# Mutations in a minibinder against a TlpA family reductase

The target was a TlpA family protein disulfide reductase from Gammaproteobacteria.

Target sequence: MTQISLSPLRHLGVATSLALAIGIPALTQAAEPAPALNLPTENGSVSLSDLKGKVVLLDFWASWCGPCRQSFPWMNDMQAKYSDQGFEVVAVNLDQDKEAATEFLDQIPANFTIAYDTEGATPEAYRVMGMPSAYLIDRDGNIHSQHIGFHNDRKDSYEEDIRGLLSTAQN

Starting binder sequence: PSEEEFEEKFKEFAKYLDKYGEEERPEAAFAFAEKHGLSQKFMFRLMAKYQKLRKLRKRLRRR

Predicted starting complex, target first:
């Protein structure tokens, strides 16, 4: 009565395929898409959808932001250092009066894209809670991290995050 | 918000911000907005007026 039917091994190749078929579901963290952004610049417009494939540092600033005077030189350095690797800075100005932004930029040069949001829609969409606020966005357009304020003792950590995203799989 | 509501809130905002220097003022502005349940757009409008007030004060000191 202990007859074990081994005749069912009709397809011995199936066992190897089954291990492959179970596969490893992608155990990736849920991606957090950056909110859509399409804003005027001095010479046209910028949108995040057009920047897919690049690592983007999206910065929110205003002329009344004292610490923003310190972040801009660092962002110029990052733009210059990494632009050839697919890195781009986009700094969103939140002044309601563009003249105030112009006064700031006359004193503190920006060698990166300045976008203007006089209507104030983007800081709400990004839940901006301080200034400067910067969002590091990966090549797929997902938010990797954010930084509130600008702290000189954290510059190396910020740059390490940029390098990490630039060096990851880009496909 | 009404013009009257804005002006009343601005007086309170300006008094609060006057306690802070330029480096701390952004954080103070965001904290004020959160405490009073103000939208960020409303707070940015307060800041724009506050900056005009600061410029006026500077001009009056110079005479």
């Amino acid at each position: 009565m202990t007859q074990i039917s081994l005749s069912p091994l009709r397809h011995l190749g199936v066992a190897t395929s089954l291990a492959l078929a179970i596969g490893i579901p992608a155990l990736t963290q849920a991606a957090e898409p950056a909110p859509a952004l399409n804003l005027p610049t001095e010479n046209g417009s910028v949108s995040l959808s057009d920047l897919k494939g690049k690592v983007v540092l999206l910065d929110f600033w205003a002329s009344w932001c004292g610490p923003c005077r310190q972040s801009f030189p660092w962002m110029n350095d990052m733009q210059a250092k990494y632009s050839d690797q697919g890195f781009e800075v986009v700094a969103v100005n939140l002044d309601q009066d563009k003249e105030a932004a112009t006064e700031f930029l006359d004193q503190i040069p920006a060698n990166f894209t300045i976008a203007y949001d006089t209507e104030g829609a983007t800081p709400e969409a990004y839940r901006v809670m301080g200034m400067p606020s910067a969002y590091l966005i990966d090549r797929d357009g997902n938010i990797h991290s954010q930084h509130i304020g600008f702290h000189n003792d954290r510059k190396d950590s910020y740059e390490e995050d940029i390098r990490g995203l630039l060096s990851t799989a880009q496909n | 918000p009404s013009e009257e509501e804005f002006e009343e809130k601005f007086k309170e905002f300006a008094k609060y911000l006057d306690k802070y220097g330029e480096e701390e003022r952004p954080e103070a502005a965001f904290a004020f907005a959160e405490k009073h349940g103000l939208s960020q757009k409303f707070m940015f409008r307060l800041m724009a007026k506050y900056q005009k007030l600061r410029k006026l004060r500077k001009r009056l000191r110079r005479r």

All structures and outcomes described here were predicted by computation, and none was measured.

## Trial 1: glutamate 23 to glutamine and methionine 47 to valine

In the starting binder, loop residue Glu23 hydrogen-bonded to target Gln70, and Met47 in helix 3 lay against target Trp64. The calculation neither favored nor disfavored the double mutant, and the starting design remained the current lead. Gln23 kept the bond to Gln70, added one to the backbone of target Gly66, and touched Gly66 and Pro67. Val47 still met Trp64. Both mutations may have been harmless, or their effects may have cancelled.

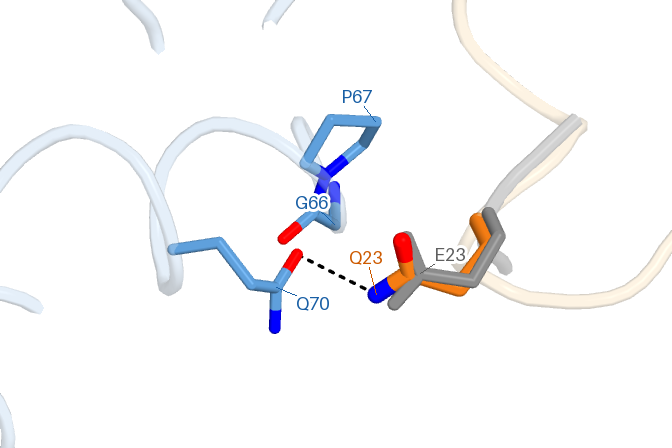
Glutamate 23 to glutamine beside target Gly66, Pro67 and Gln70, with the old side chain gray, the new one orange and target residues blue. Throughout, dashed lines are the polar contacts of just the one model drawn; some don't hold up in repeat predictions, and the text doesn't count them.

## Trial 2: lysine 11 to alanine

Lys11, in helix 1 of the binder, had no persistent contact with the target. Shortening it to alanine was expected to make little difference, and the mutation was not kept. Ala11 was also out of contact, consistent with a position outside the interface.

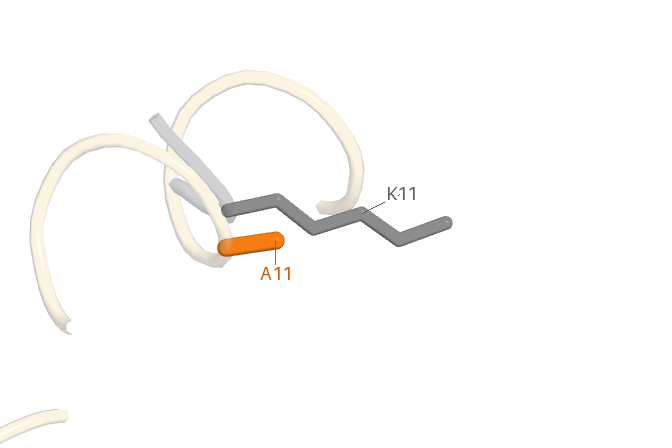
Lysine 11 to alanine, with no target residue near enough to be drawn.

## Trial 3: glutamine 40 to leucine

Binder Gln40, in helix 3, formed a hydrogen bond with the backbone of target Val128. The leucine variant was expected to be a stronger binder and became the current lead. Leu40 gave up that bond but rested on target Pro123 and Glu124, while its backbone hydrogen-bonded to Glu124. Covering the proline ring and the aliphatic part of the glutamate with a nonpolar side chain was probably worth more than the lost polar contact.

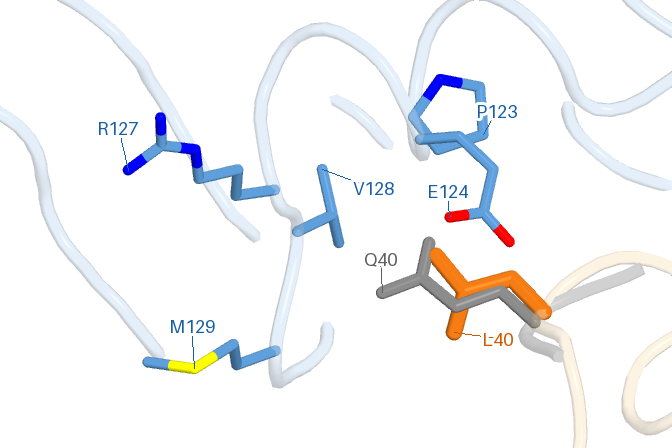
Glutamine 40 to leucine among target Pro123, Glu124, Arg127, Val128 and Met129.

## Trial 4: leucine 40 to lysine and lysine 41 to tyrosine

Binder Leu40 sat on target Pro123 and Glu124. Its neighbor Lys41 formed a salt bridge with target Glu119 and a backbone hydrogen bond to target Gln96. Mutating both was expected to hurt, so the current lead stood.

Lys40 retained the leucine's contacts and added a salt bridge to Glu124 and a hydrogen bond to the target's Val128 backbone. Tyr41 lay against Gln96 and Glu119 and kept the backbone bond, but could not form the salt bridge. That loss, or the cost of stripping water from a charge at position 40, may have outweighed the added contacts.

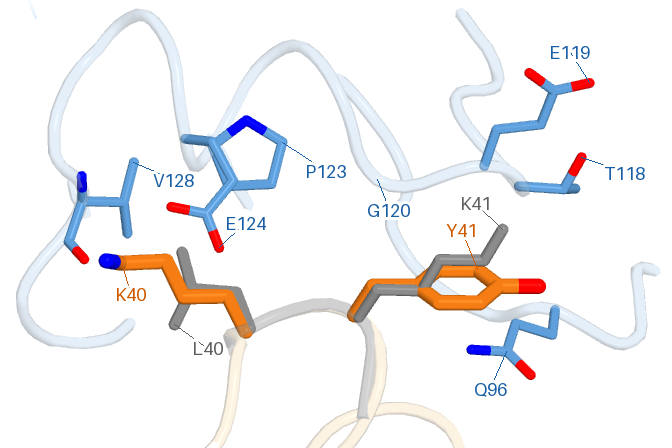
Leucine 40 to lysine and lysine 41 to tyrosine, near target Gln96, Glu119, Pro123, Glu124 and Val128.

## Trial 5: phenylalanine 30 to tyrosine and glutamine 51 to threonine

Phe30, in binder helix 2, lay along the target loop of Val128, Met129, Gly130 and Met131. Gln51, in helix 3, touched target Trp64. The calculation strongly disfavored this pair, and it was discarded. Thr51 still reached Trp64, but Tyr30 no longer contacted Met131. The added hydroxyl may have displaced the ring, although this trial alone could not apportion the effect between the mutations.

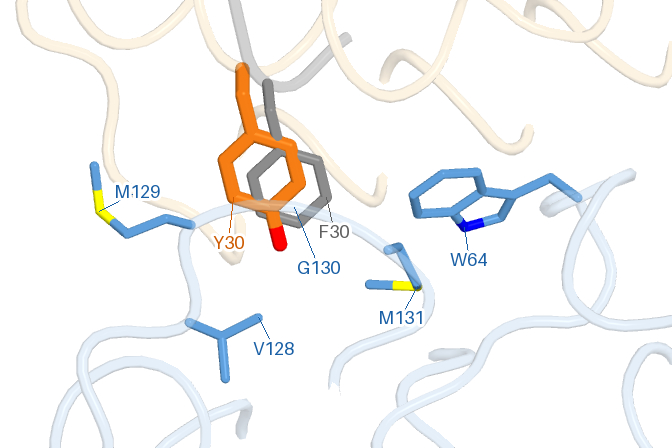
Phenylalanine 30 to tyrosine beside target Trp64 and the loop from Val128 to Met131.

## Trial 6: phenylalanine 44 to tyrosine

Binder Phe44, in helix 3, nestled among target Trp64, Leu94, Pro123 and Met131. With tyrosine there, the design was expected to be a much weaker binder and was dropped. Tyr44 lost Met131 while keeping the other contacts. This hydrophobic pocket probably offered neither room nor a hydrogen-bonding partner for a hydroxyl.

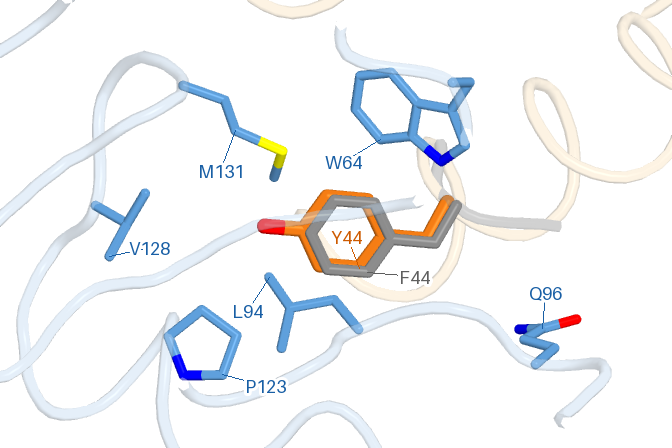
Phenylalanine 44 to tyrosine, surrounded by target Trp64, Leu94, Gln96, Pro123, Val128 and Met131.

## Trial 7: glutamate 22 to glutamine

Glu22, in a binder loop, formed a salt bridge with target Arg69. Removing its charge left the predicted binding about the same, and the current lead was retained. Gln22 touched target Gly66 instead. The salt bridge apparently contributed little, as is common for ion pairs exposed to water, or the new contact made up for it.

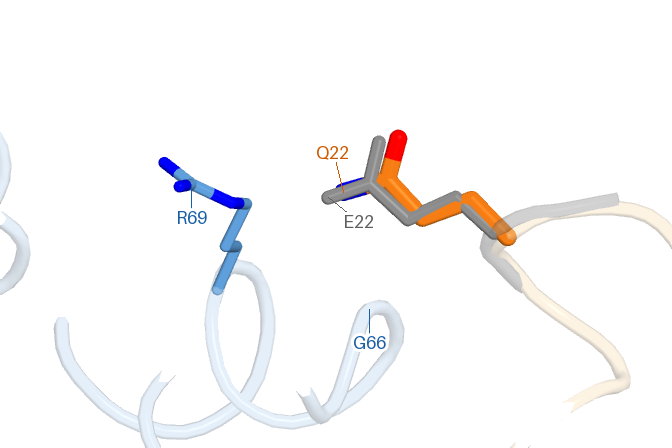
Glutamate 22 to glutamine near target Gly66 and Arg69.

## Trial 8: glutamate 23 to arginine and methionine 47 to tryptophan

In the current lead, binder Glu23 only grazed target Gly66, Pro67 and Gln70, while Met47 leaned on target Trp64. Together the two mutations were expected to hurt greatly, and neither was kept. The binder could not be placed on the target with confidence, so no new contacts could be described. Tryptophan may have been too bulky beside Trp64, or arginine may have been repelled by target Arg69, but both ideas are conjecture.

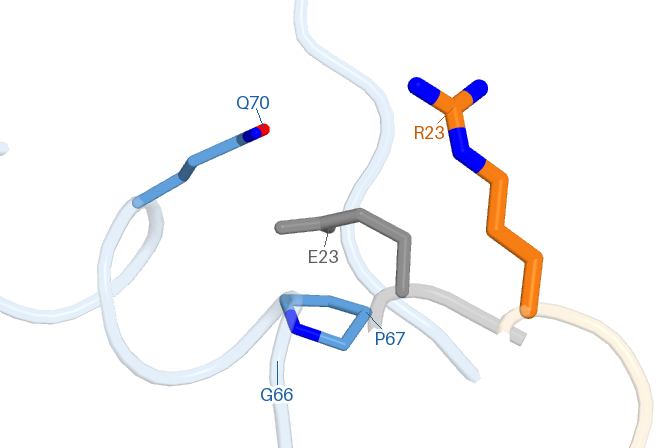
Glutamate 23 to arginine, drawn with target Gly66, Pro67 and Gln70.

## Trial 9: alanine 14 to valine

Ala14, in binder helix 1, made no lasting contact with the target. Valine was expected neither to help nor to hurt and was not adopted. Val14 likewise stayed clear of the target. Elsewhere, binder Arg45 lost its contact with target Gln96, at no evident cost.

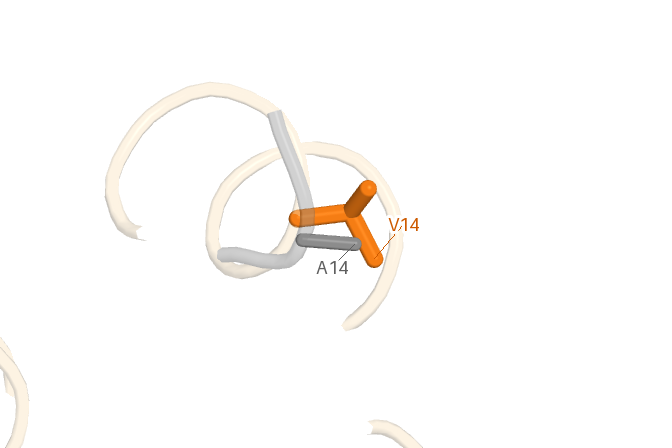
Alanine 14 to valine, with no target residue within drawing range.

## Trial 10: leucine 40 to lysine and methionine 47 to isoleucine

Binder Leu40 covered target Pro123 and Glu124, and Met47 touched target Trp64. This combination was disfavored by the calculation and set aside. Lys40 preserved the leucine's contacts and bonded to the target's Val128 backbone, while Ile47 stayed on Trp64. Elsewhere, binder Lys41 lost its salt bridge to target Glu119, and binder Arg45 left target Gln96. Both variants containing Lys40 had now fared worse, suggesting a preference for a nonpolar residue there, although lysine was never tested alone.

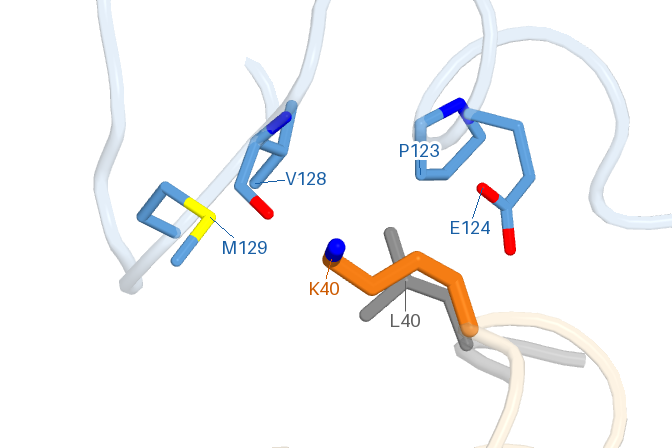
Leucine 40 to lysine near target Pro123, Glu124, Val128 and Met129.

## Trial 11: arginine 45 to glutamine and methionine 47 to phenylalanine

On binder helix 3, Arg45 rested against target Gln96 and Met47 against target Trp64. The double mutant was expected to be a weaker binder, leaving the current lead in place. Gln45 and Phe47 kept the same partners, so the contacts did not explain the decline. A rigid ring may have fitted Trp64 less well than flexible methionine, but the loss of the arginine could also have mattered.

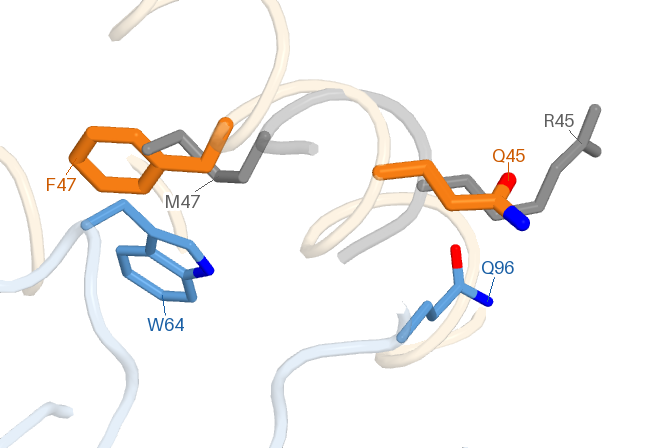
Arginine 45 to glutamine and methionine 47 to phenylalanine, with target Trp64 and Gln96.

## Trial 12: methionine 47 to lysine

Binder Met47, whose partner was target Trp64, was here mutated on its own. The calculation strongly disfavored lysine, and methionine was retained. Lys47 still lay against Trp64. Since the two side chains are similarly long and flexible, the likely cost was placing a charge in a hydrophobic contact. Uncharged valine, by comparison, had been tolerated as part of trial 1.

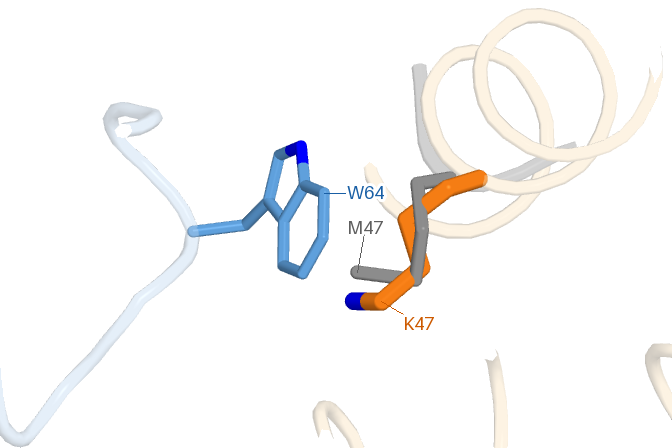
Methionine 47 to lysine beside target Trp64.

## Trial 13: phenylalanine 30 to tyrosine

Binder Phe30, which spanned target Val128 to Met131, was mutated without the accompanying change of trial 5. Tyrosine alone was expected to hurt severely and was not carried forward. Tyr30 touched only Met129 and Gly130, and binder Leu40 lost both its packing and its backbone bond with target Glu124. The hydroxyl seemed to unseat the ring and disturb the neighboring patch, which could have been enough to account for trial 5.

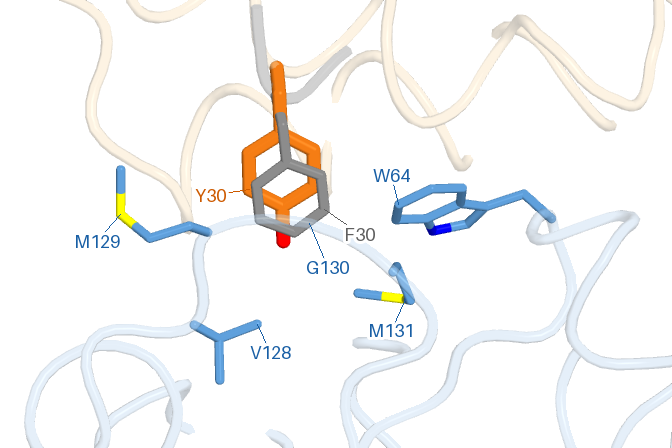
Phenylalanine 30 to tyrosine with target Trp64, Val128, Met129, Gly130 and Met131.

## Trial 14: glutamate 34 to arginine and arginine 54 to aspartate

Neither Glu34, in binder helix 2, nor Arg54, in helix 3, touched the target consistently. The two charge reversals were favored by the calculation, and both entered the current lead.

Arg34 lay against target Met129 and hydrogen-bonded to its backbone, whereas Asp54 remained out of contact. Binder Ala48 also came to touch target Gln96, and binder Gln51 gained a hydrogen bond to target Ser63. Arginine is long and can donate to a backbone carbonyl, as glutamate cannot, which offered a plausible explanation. The two mutations were not tested separately, however, so neither could be given the credit.

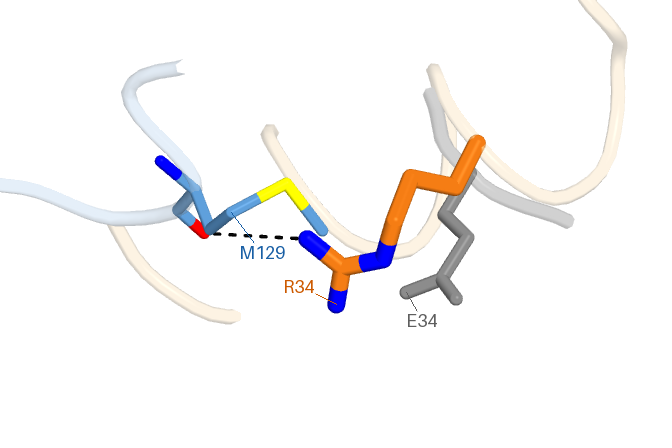
Glutamate 34 to arginine next to target Met129.

## Trial 15: phenylalanine 30 to isoleucine

Binder Phe30 still covered the target loop from Val128 to Met131. The isoleucine variant was expected to be a far weaker binder and was not kept. Ile30 reached only Met129 and Gly130. Binder Pro26 picked up target Met131 and binder Lys41 made a backbone bond to target Gln96, but Arg34 lost its bond to Met129 and Ala48 left Gln96. Hydrophobicity alone was apparently insufficient without the reach and flat face of the phenyl ring.

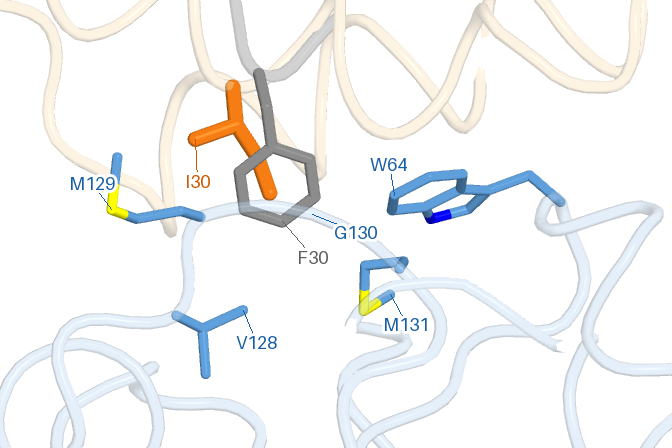
Phenylalanine 30 to isoleucine, shown with target Trp64 and Val128 to Met131.

## Trial 16: glutamate 23 to methionine

In the current lead, binder Glu23 touched target Pro67 and hydrogen-bonded to target Gln70. Methionine was expected to help, and this variant became the current lead. Met23 dropped the hydrogen bond and settled against target Gly66 and Pro67. Glycine and proline present a largely nonpolar surface, which probably suited methionine better than a charged residue. Polar glutamine had touched the same residues in trial 1 without a net gain, albeit alongside another mutation.

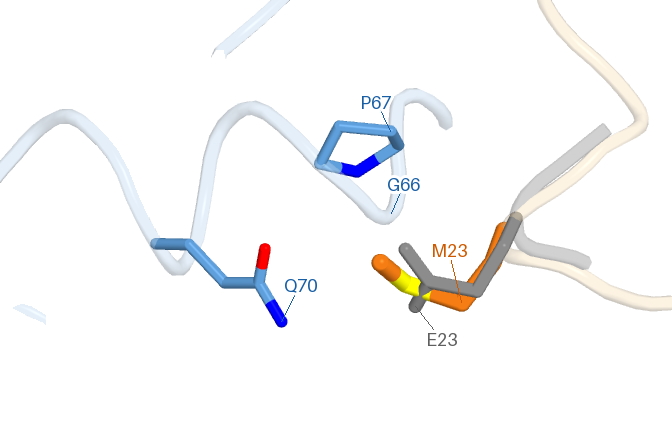
Glutamate 23 to methionine beside target Gly66, Pro67 and Gln70.

## Trial 17: phenylalanine 30 to alanine and lysine 52 to arginine

Binder Phe30 lay across target Val128 to Met131, while Lys52, in helix 3, only brushed target Asp97. The pair was heavily disfavored by the calculation, and the current lead stood. Ala30 scarcely reached Met129 and Gly130, and Arg52 found no regular partner. Binder Leu40 also lost its hold on target Glu124, and binder Lys41 no longer packed against target Glu119. Given the other results at position 30, removal of the ring was the likelier cause, though it was not isolated here.

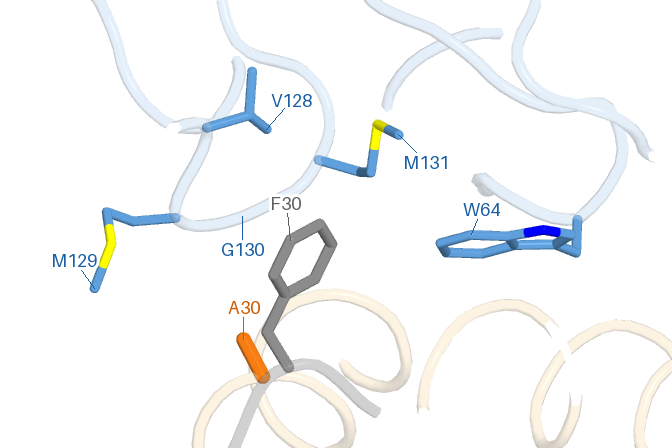
Phenylalanine 30 to alanine facing target Trp64 and the Val128 to Met131 loop.

## The final design

The best design overall was that of trial 16, which carried glutamate 23 to methionine, glutamate 34 to arginine, glutamine 40 to leucine and arginine 54 to aspartate. It was expected to be a much stronger binder than the starting design, and its interface was predicted with confidence.

Final binder sequence: PSEEEFEEKFKEFAKYLDKYGEMERPEAAFAFARKHGLSLKFMFRLMAKYQKLDKLRKRLRRR

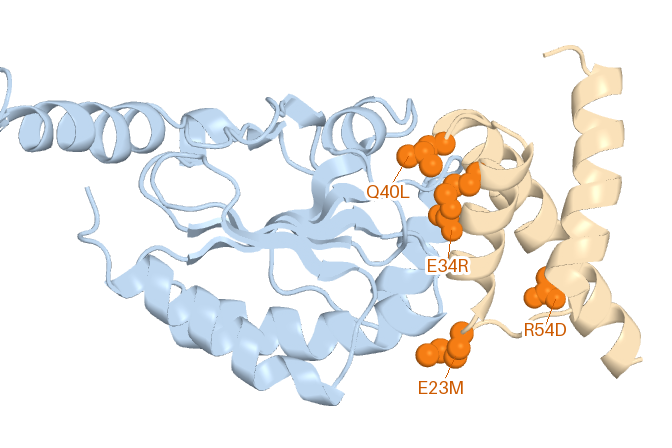
The final complex, with the target pale blue, the binder pale orange and side chains that differ from the start shown as orange spheres.

## What the predictions favored against this target

The predictions favored a closely fitted hydrophobic center. Binder position 30 needed phenylalanine to span target Val128 to Met131, and position 44 favored phenylalanine over tyrosine among target Trp64, Leu94, Pro123 and Met131. Methionine served well at position 47 against Trp64, and valine appeared tolerable. Binder Pro26, which was never mutated, covered target Trp64, Cys65 and Pro67.

Around this center, nonpolar packing was preferred to a side-chain hydrogen bond at two binder positions: leucine at 40, on target Pro123 and Glu124, and methionine at 23, on target Gly66 and Pro67. Arginine at 34, bonded to the target's Met129 backbone, was favored together with aspartate at 54. The final interface also paired binder Lys41 with target Glu119, Gln51 with target Ser63, and Lys55 with target Glu103, though their individual worth was not established. The charge at binder position 22 seemed dispensable, and the mutations in helix 1 made little difference.

The calculation argued most clearly against a hydroxyl on either central phenylalanine, a smaller side chain at 30, and lysine at 47. On the weaker evidence of double mutants, it also argued against lysine at 40, arginine at 23 and aromatic residues at 47.